Scientist: What surface of the target does the binder cover?

Colleague: The target is a VOC family protein from Hydrogenophaga, possibly just one domain of it. The binder, a 70-residue helical minibinder, lies mostly across strands and nearby loops bearing a mix of aromatic and charged side chains. All structures and outcomes here are model predictions, untested by experiment.

Scientist: The target sequence is MAITKLRLAYHVHDDVAALSAFYEKALGFEYLFQDADRWLEMKVGDARFALASRAEAAEACRGPVLVFDSDDLEADADAIRRHGGEVTGQRDMGAHGRTLTARDPSGTVFQLFARPKGRHPT

The starting binder, our first baseline, is QSYAERFFENLARVPGVSEADLAEYKRRFLAISSEDDADQLARDISEKHGLGPFTQEAIARVILRKLEEQ

The predicted pose of the binder on its target:
Amino acid sequence: MAITKLRLAYHVHDDVAALSAFYEKALGFEYLFQDADRWLEMKVGDARFALASRAEAAEACRGPVLVFDSDDLEADADAIRRHGGEVTGQRDMGAHGRTLTARDPSGTVFQLFARPKGRHPT
Amino acid sequence: QSYAERFFENLARVPGVSEADLAEYKRRFLAISSEDDADQLARDISEKHGLGPFTQEAIARVILRKLEEQ
Repeated sequence: MAITKLRLAYHVHDDVAALSAFYEKALGFEYLFQDADRWLEMKVGDARFALASRAEAAEACRGPVLVFDSDDLEADADAIRRHGGEVTGQRDMGAHGRTLTARDPSGTVFQLFARPKGRHPT
Repeated sequence: QSYAERFFENLARVPGVSEADLAEYKRRFLAISSEDDADQLARDISEKHGLGPFTQEAIARVILRKLEEQ
């Protein structure tokens, strides 16, 4: 088992700018960076929250997606399958890492993130 | 408005990004000549300003468009 932390949560919505304005103005979330109308990262204390368009999101889902850091995506994929979950996709982001998308036994979508091999951020 | 102008406008909004930072990032952006250059610039921006890995990848993709114009 190689899960090391909860990396972020992201909510899926096609108008990331409009929805971010709600979180910023009503709840005081802090803007970090917006990429076009596809992705917007925010900070909430020490935690990360983001908005992703449907085109950017890992799966077409309506609820938030939790993302956990993994030290070993392959071992975690095996564990997910052994305990009634399902791996539904993977994405290689090259120098920026890899993601795995899964469903728990209830059908809730989540992701794992692994850092790129051979490089360590400082 | 070009994608690069929009990108730097959004980058200027990042907490803690100074005018000196922006000038440095613009110089490096204009000098991008490889995918490694783009990935490194995206990493340096993200690490200095506390942006997550998904944002880092998004930044890298915007910078990579510079190479596609050449």

What happens with F7A/E47Y, in the binder's first and third helices?

Colleague: Predicted affinity decreases sharply. Binder F7 rests against target F33, while E47 has no consistent partner, and the mutant cannot be placed reliably. Losing the aromatic contact is a plausible cause, but the tyrosine may contribute too.

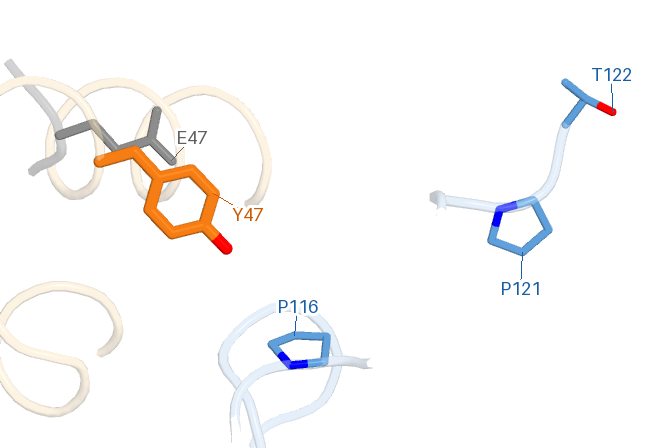
E47Y near target P116, P121 and T122, with the old side chain gray, the new one orange and target residues blue. Throughout, dashed lines are the polar contacts of just the one model drawn; a bond that most other predictions lack is treated as absent in the text.

Scientist: And I59F, in the fourth helix?

Colleague: It ranks far lower. Binder I59 also leans on target F33, and with phenylalanine there the binding mode becomes uncertain. Both side chains are hydrophobic, so the ring's size or shape is probably the trouble.

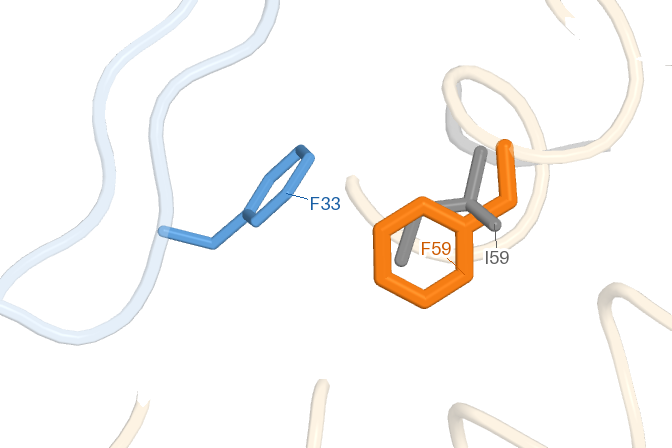
I59F beside target F33.

Scientist: What about V14T, in the loop after the first helix?

Colleague: Predicted affinity increases, and this becomes the baseline. Valine touches target F33, whereas threonine contacts target L32 and hydrogen-bonds to its backbone. Threonine has nearly valine's shape, so it likely gains a polar anchor on the strand without needing more room.

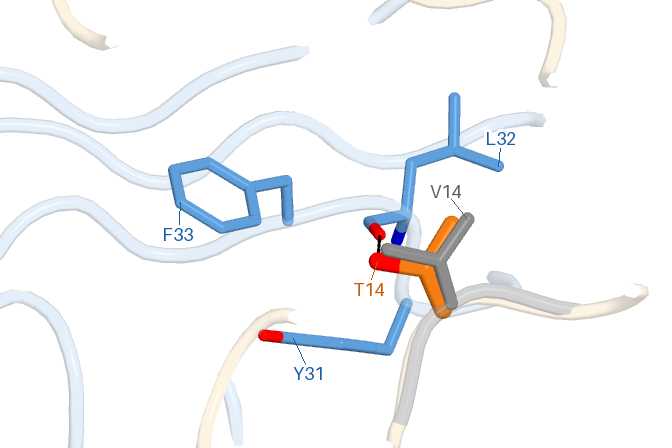
V14T with target Y31, L32 and F33.

Scientist: How does R13Q/A58E fare, in the first and fourth helices?

Colleague: It is predicted to destabilize the complex severely. Binder R13 lies along target Y31 and A58 against target D35, but the mutant has no dependable placement. Glutamate beside an aspartate could be repelled, though the shorter side chain at 13 may also matter.

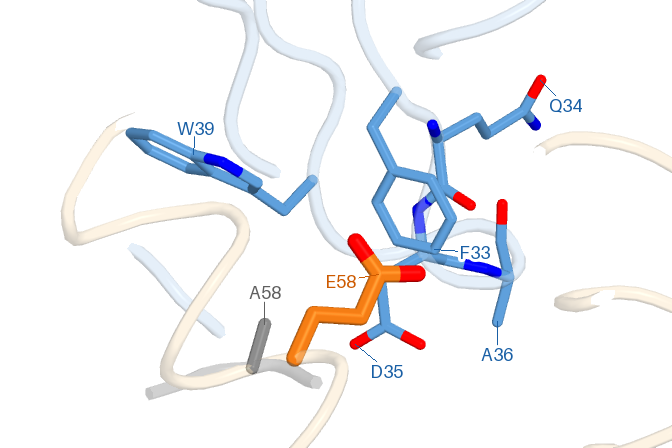
A58E laid onto the earlier pose, with target F33, D35 and W39.

Scientist: Suppose we make F54M, early in the fourth helix.

Colleague: Predicted affinity decreases greatly. Binder F54 nestles among target W39, V67, M93, T99 and F113, and methionine retains only W39. A broad, rigid ring seems to fill this pocket in a way a slender, flexible chain cannot.

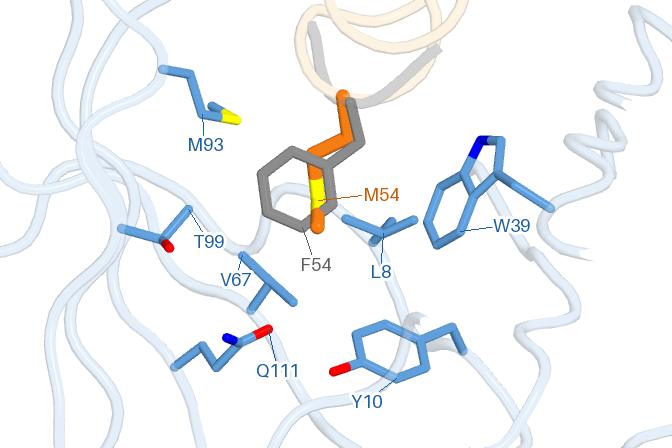
F54M among target W39, V67, M93 and T99.

Scientist: What does F7D/D39I do, in the first and third helices?

Colleague: That mutant ranks much lower. It gives up the binder's ring against target F33, along with D39, which touches target A95 and hydrogen-bonds to target H96. No trustworthy arrangement emerges, and either swap could be responsible.

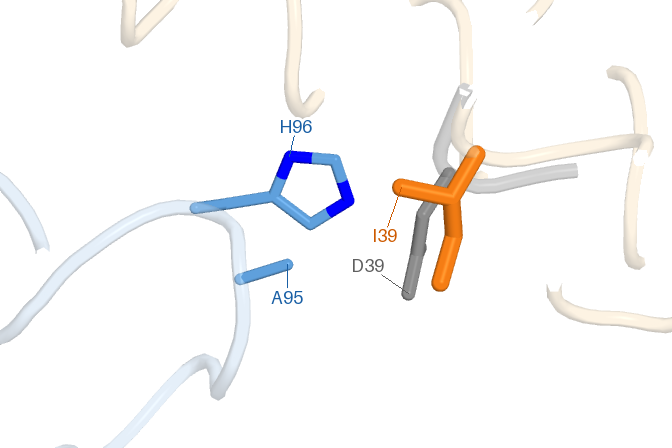
D39I near target A95 and H96.

Scientist: And Q56S/E57R, neighbors in the fourth helix?

Colleague: Predicted affinity is essentially unchanged, so the baseline stays. Serine preserves glutamine's hydrogen bond to target H96. Binder E57 pairs with target R91 but sits near the target's own E56. Arginine reverses that, pairing with target E56 and facing R91, while still touching target M93 and H96. The trade may simply balance out.

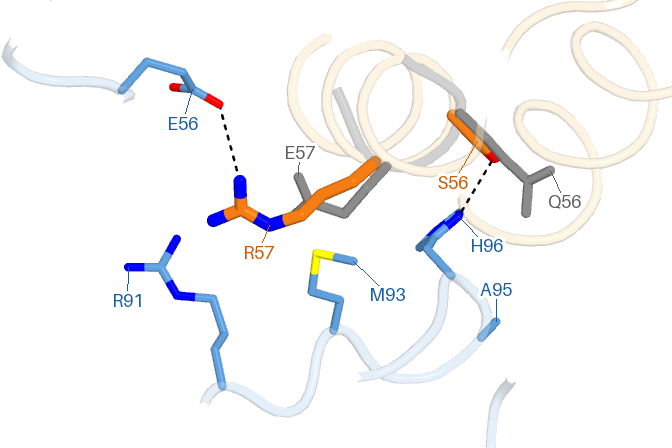
Q56S/E57R with target E56, R91, M93 and H96.

Scientist: What about A58I alone?

Colleague: It ranks about level and is not kept. Alanine touches target D35, and isoleucine also reaches target W39 and E56. There appears to be room, but covering acidic groups with a hydrophobic side chain may bring little benefit.

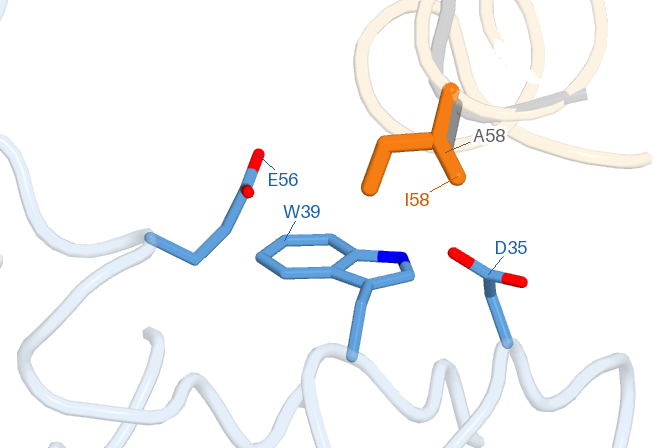
A58I with target D35, W39 and E56.

Scientist: How about N10H/R65L, in the first and fourth helices?

Colleague: The pair is predicted to destabilize the complex strongly. Binder N10 hydrogen-bonds to target Y31 through its backbone and to the backbone of target Q34, while binder R65 sits near the like-charged target R38. The mutant's position is unresolved. Removing a repulsion should help, so histidine's bulk is a suspect, though it isn't isolated.

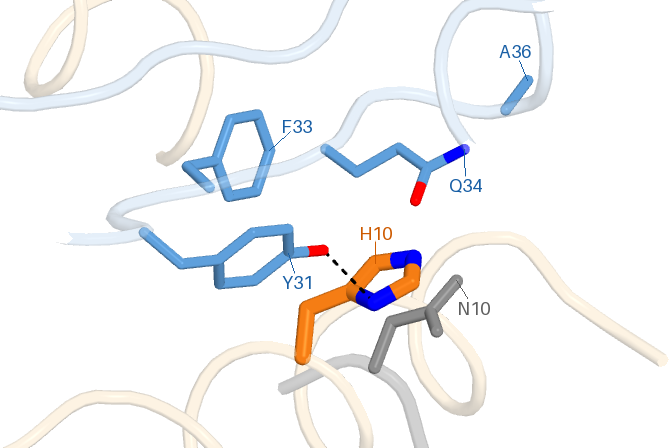
N10H near target Y31, F33 and Q34.

Scientist: And R43I/Q56E, in the third and fourth helices?

Colleague: This ranks higher, and both swaps enter the baseline. Binder R43 hydrogen-bonds to the backbone of target A95 but lies near the positive target R119. Isoleucine gives up that bond and settles against target H96 and R119. Glutamate at 56 keeps the H96 hydrogen bond and adds a salt bridge to R119. Together they plausibly turn repulsion into attraction.

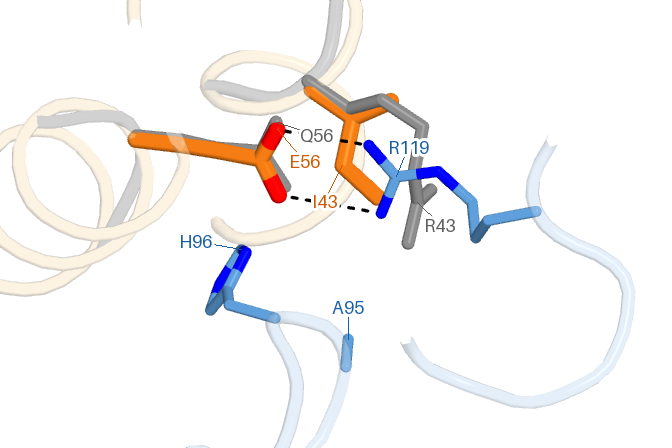
R43I/Q56E with target A95, H96 and R119.

Scientist: What comes of R13P/E57I?

Colleague: Predicted affinity decreases steeply. Proline still touches target Y31, and isoleucine still meets target M93 and H96, but the salt bridge to target R91 goes. Binder L51 also loses target L32 and F33. Proline may distort the first helix, and isoleucine, unlike the earlier arginine, offers no replacement charge pair. Their effects can't be separated.

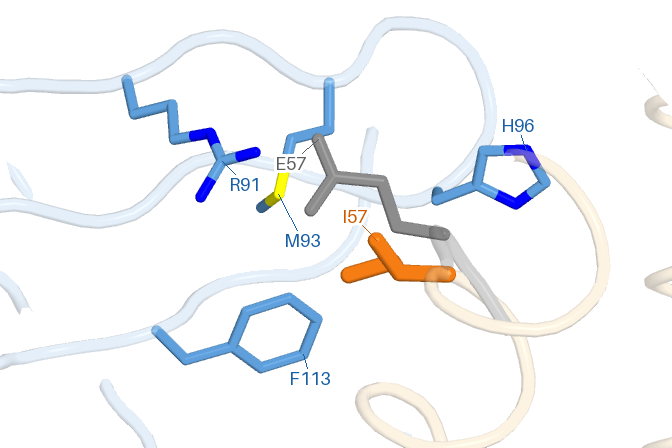
E57I with target R91, M93 and H96.

Scientist: What if the fourth helix begins with P53W/F54R?

Colleague: It ranks lower. Tryptophan keeps proline's contacts with target R7 and F113 and extends to target R115, P116 and R119. Arginine at 54 holds target W39 and pairs with target E56, but abandons the rest of the pocket and approaches the positive target R91. As with methionine, the vacated pocket probably costs something, although the tryptophan clouds the comparison.

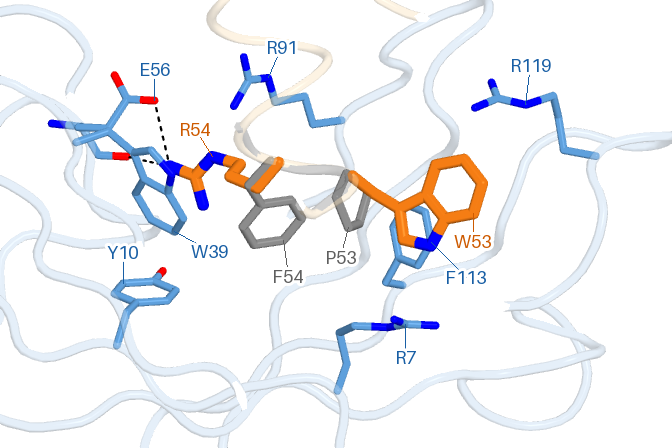
P53W/F54R with target R7, W39, E56, R91 and F113.

Scientist: And A42Q/E56W, in the binder's third and fourth helices?

Colleague: Predicted affinity decreases dramatically. Binder A42 only grazes target H96, while binder E56 bonds to both H96 and target R119. The mutant finds no convincing fit. Tryptophan cannot form that salt bridge, and either larger side chain might crowd the histidine.

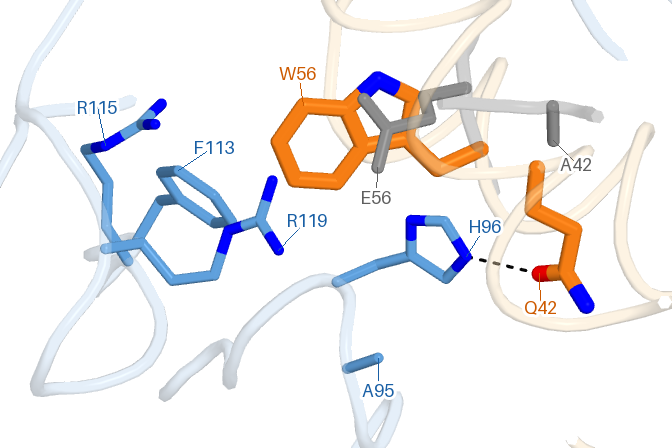
A42Q/E56W near target A95, H96 and R119.

Scientist: What about G52R, in the loop before the fourth helix?

Colleague: It is predicted to destabilize the complex substantially. Binder G52 hydrogen-bonds through its backbone to target E41, and with arginine the docking becomes uncertain. The turn may need glycine's small size or backbone freedom, and nearby target arginines could repel the new charge.

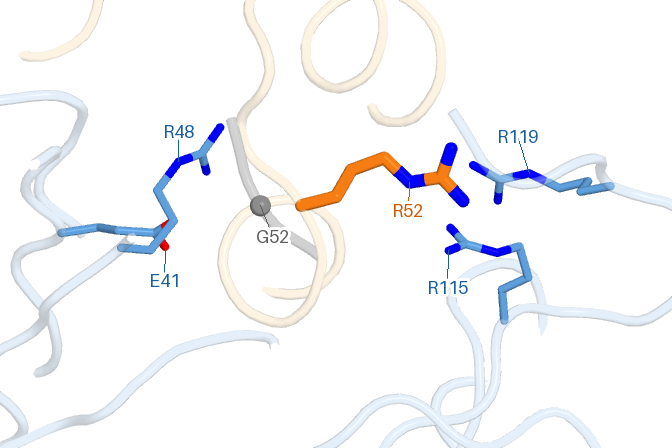
G52R near target E41, R48, R115 and R119.

Scientist: How does R13Q/T55W compare?

Colleague: It ranks well below the baseline, by a wide margin. Binder R13 normally touches target Y31, and T55 tucks against target F33 while hydrogen-bonding to target W39 and E41. No reliable pose remains. Tryptophan probably overfills that polar niche, but R13Q appears in the earlier mutant with A58E too and could contribute to both results.

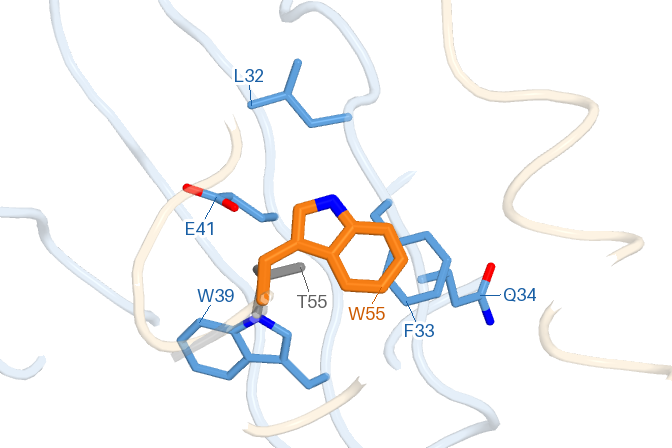
T55W laid onto the earlier pose, with target F33, W39 and E41.

Scientist: And N10S/G50D, in the first helix and the loop before the fourth?

Colleague: The pair is predicted to stabilize the complex, so both swaps are carried forward. Serine keeps the hydrogen bonds to target Y31 and Q34 and now touches target F33. Aspartate retains glycine's backbone bond to target R48 and adds a salt bridge with it. Elsewhere, binder R13 pairs with target E24, F54 reaches target Y10, and binder E57 loses target H96. The new charge pairs likely help, though neither swap can take sole credit.

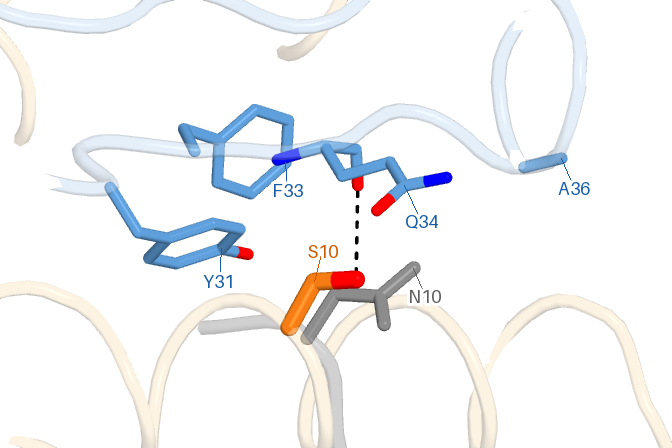
N10S with target Y31, F33 and Q34.

Scientist: What happens with D50Y/P53K?

Colleague: Predicted affinity decreases. Tyrosine keeps the backbone bond to target R48 but loses the salt bridge. Lysine still touches target F113, yet leaves target R7 and brings a positive charge near target R119. Binder R13 also parts from target E24. Both swaps seem poorly matched to this arginine-rich area.

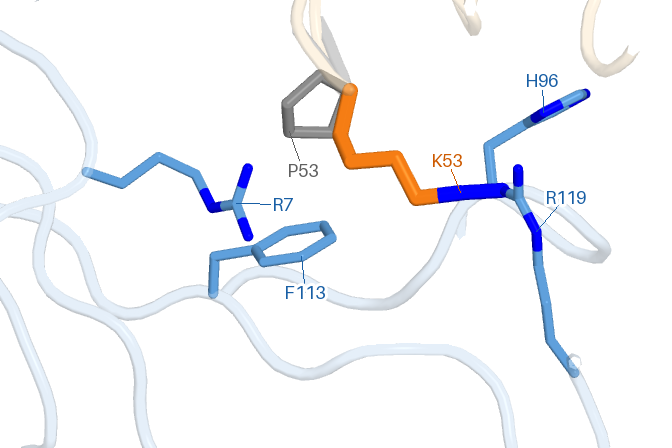
P53K with target R7, F113 and R119.

Scientist: And L51F/L64K, in that same loop and the fourth helix?

Colleague: It ranks far lower. Binder L51 spans target L32 and F33, whereas phenylalanine keeps only L32. Position 64 has no consistent target contact before or after. The binder shifts, and its S10 loses target Y31, F33 and Q34. The ring may force that movement, or lysine may disturb the binder's own fold.

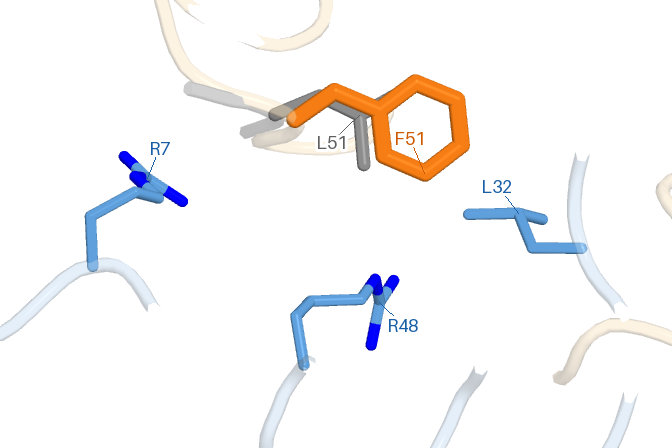
L51F with the old binder laid onto the new pose, near target R7, L32 and R48.

Scientist: Which design comes out best overall?

Colleague: The one carrying N10S/V14T/R43I/G50D/Q56E. It ranks far higher than the start, and its interface is predicted with confidence. Its sequence is QSYAERFFESLARTPGVSEADLAEYKRRFLAISSEDDADQLAIDISEKHDLGPFTEEAIARVILRKLEEQ

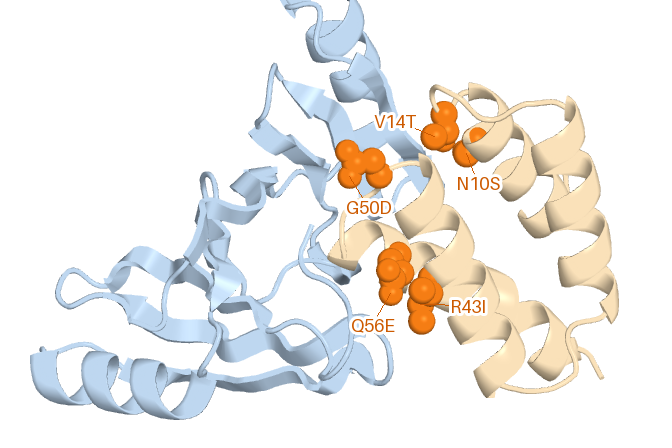
The final complex, with the target pale blue, the binder pale orange and side chains that differ from the start as orange spheres.

Scientist: So what does this target want from a binder?

Colleague: The predictions favor a close hydrophobic fit around target F33, supplied by binder F7, L11, L51 and I59, and phenylalanine at binder 54 in the pocket beside target W39, V67 and M93. They also favor compact hydrogen-bonding residues along the strands: binder S10 and T14 for the target's backbone, G52 for target E41, and T55 for target W39 and E41.

Around that core, the favored designs offer acids to the target's arginines, with binder D50 meeting R48, binder E47 and E56 meeting R119, and binder E57 meeting R91. Binder D39 and E56 hold target H96, I43 lies against target R119, and R13 pairs with target E24. Many of these preferences rest on paired swaps or on contacts alone, so they are less certain than those at 14, 52, 54 and 59.

The predictions argue against enlarging binder 52 or 59, removing the ring at 54 and, more tentatively, adding bulk at 10, 51 or 55 or positive charge near target R119. Extra contact alone, as at binder 58, brings no predicted gain.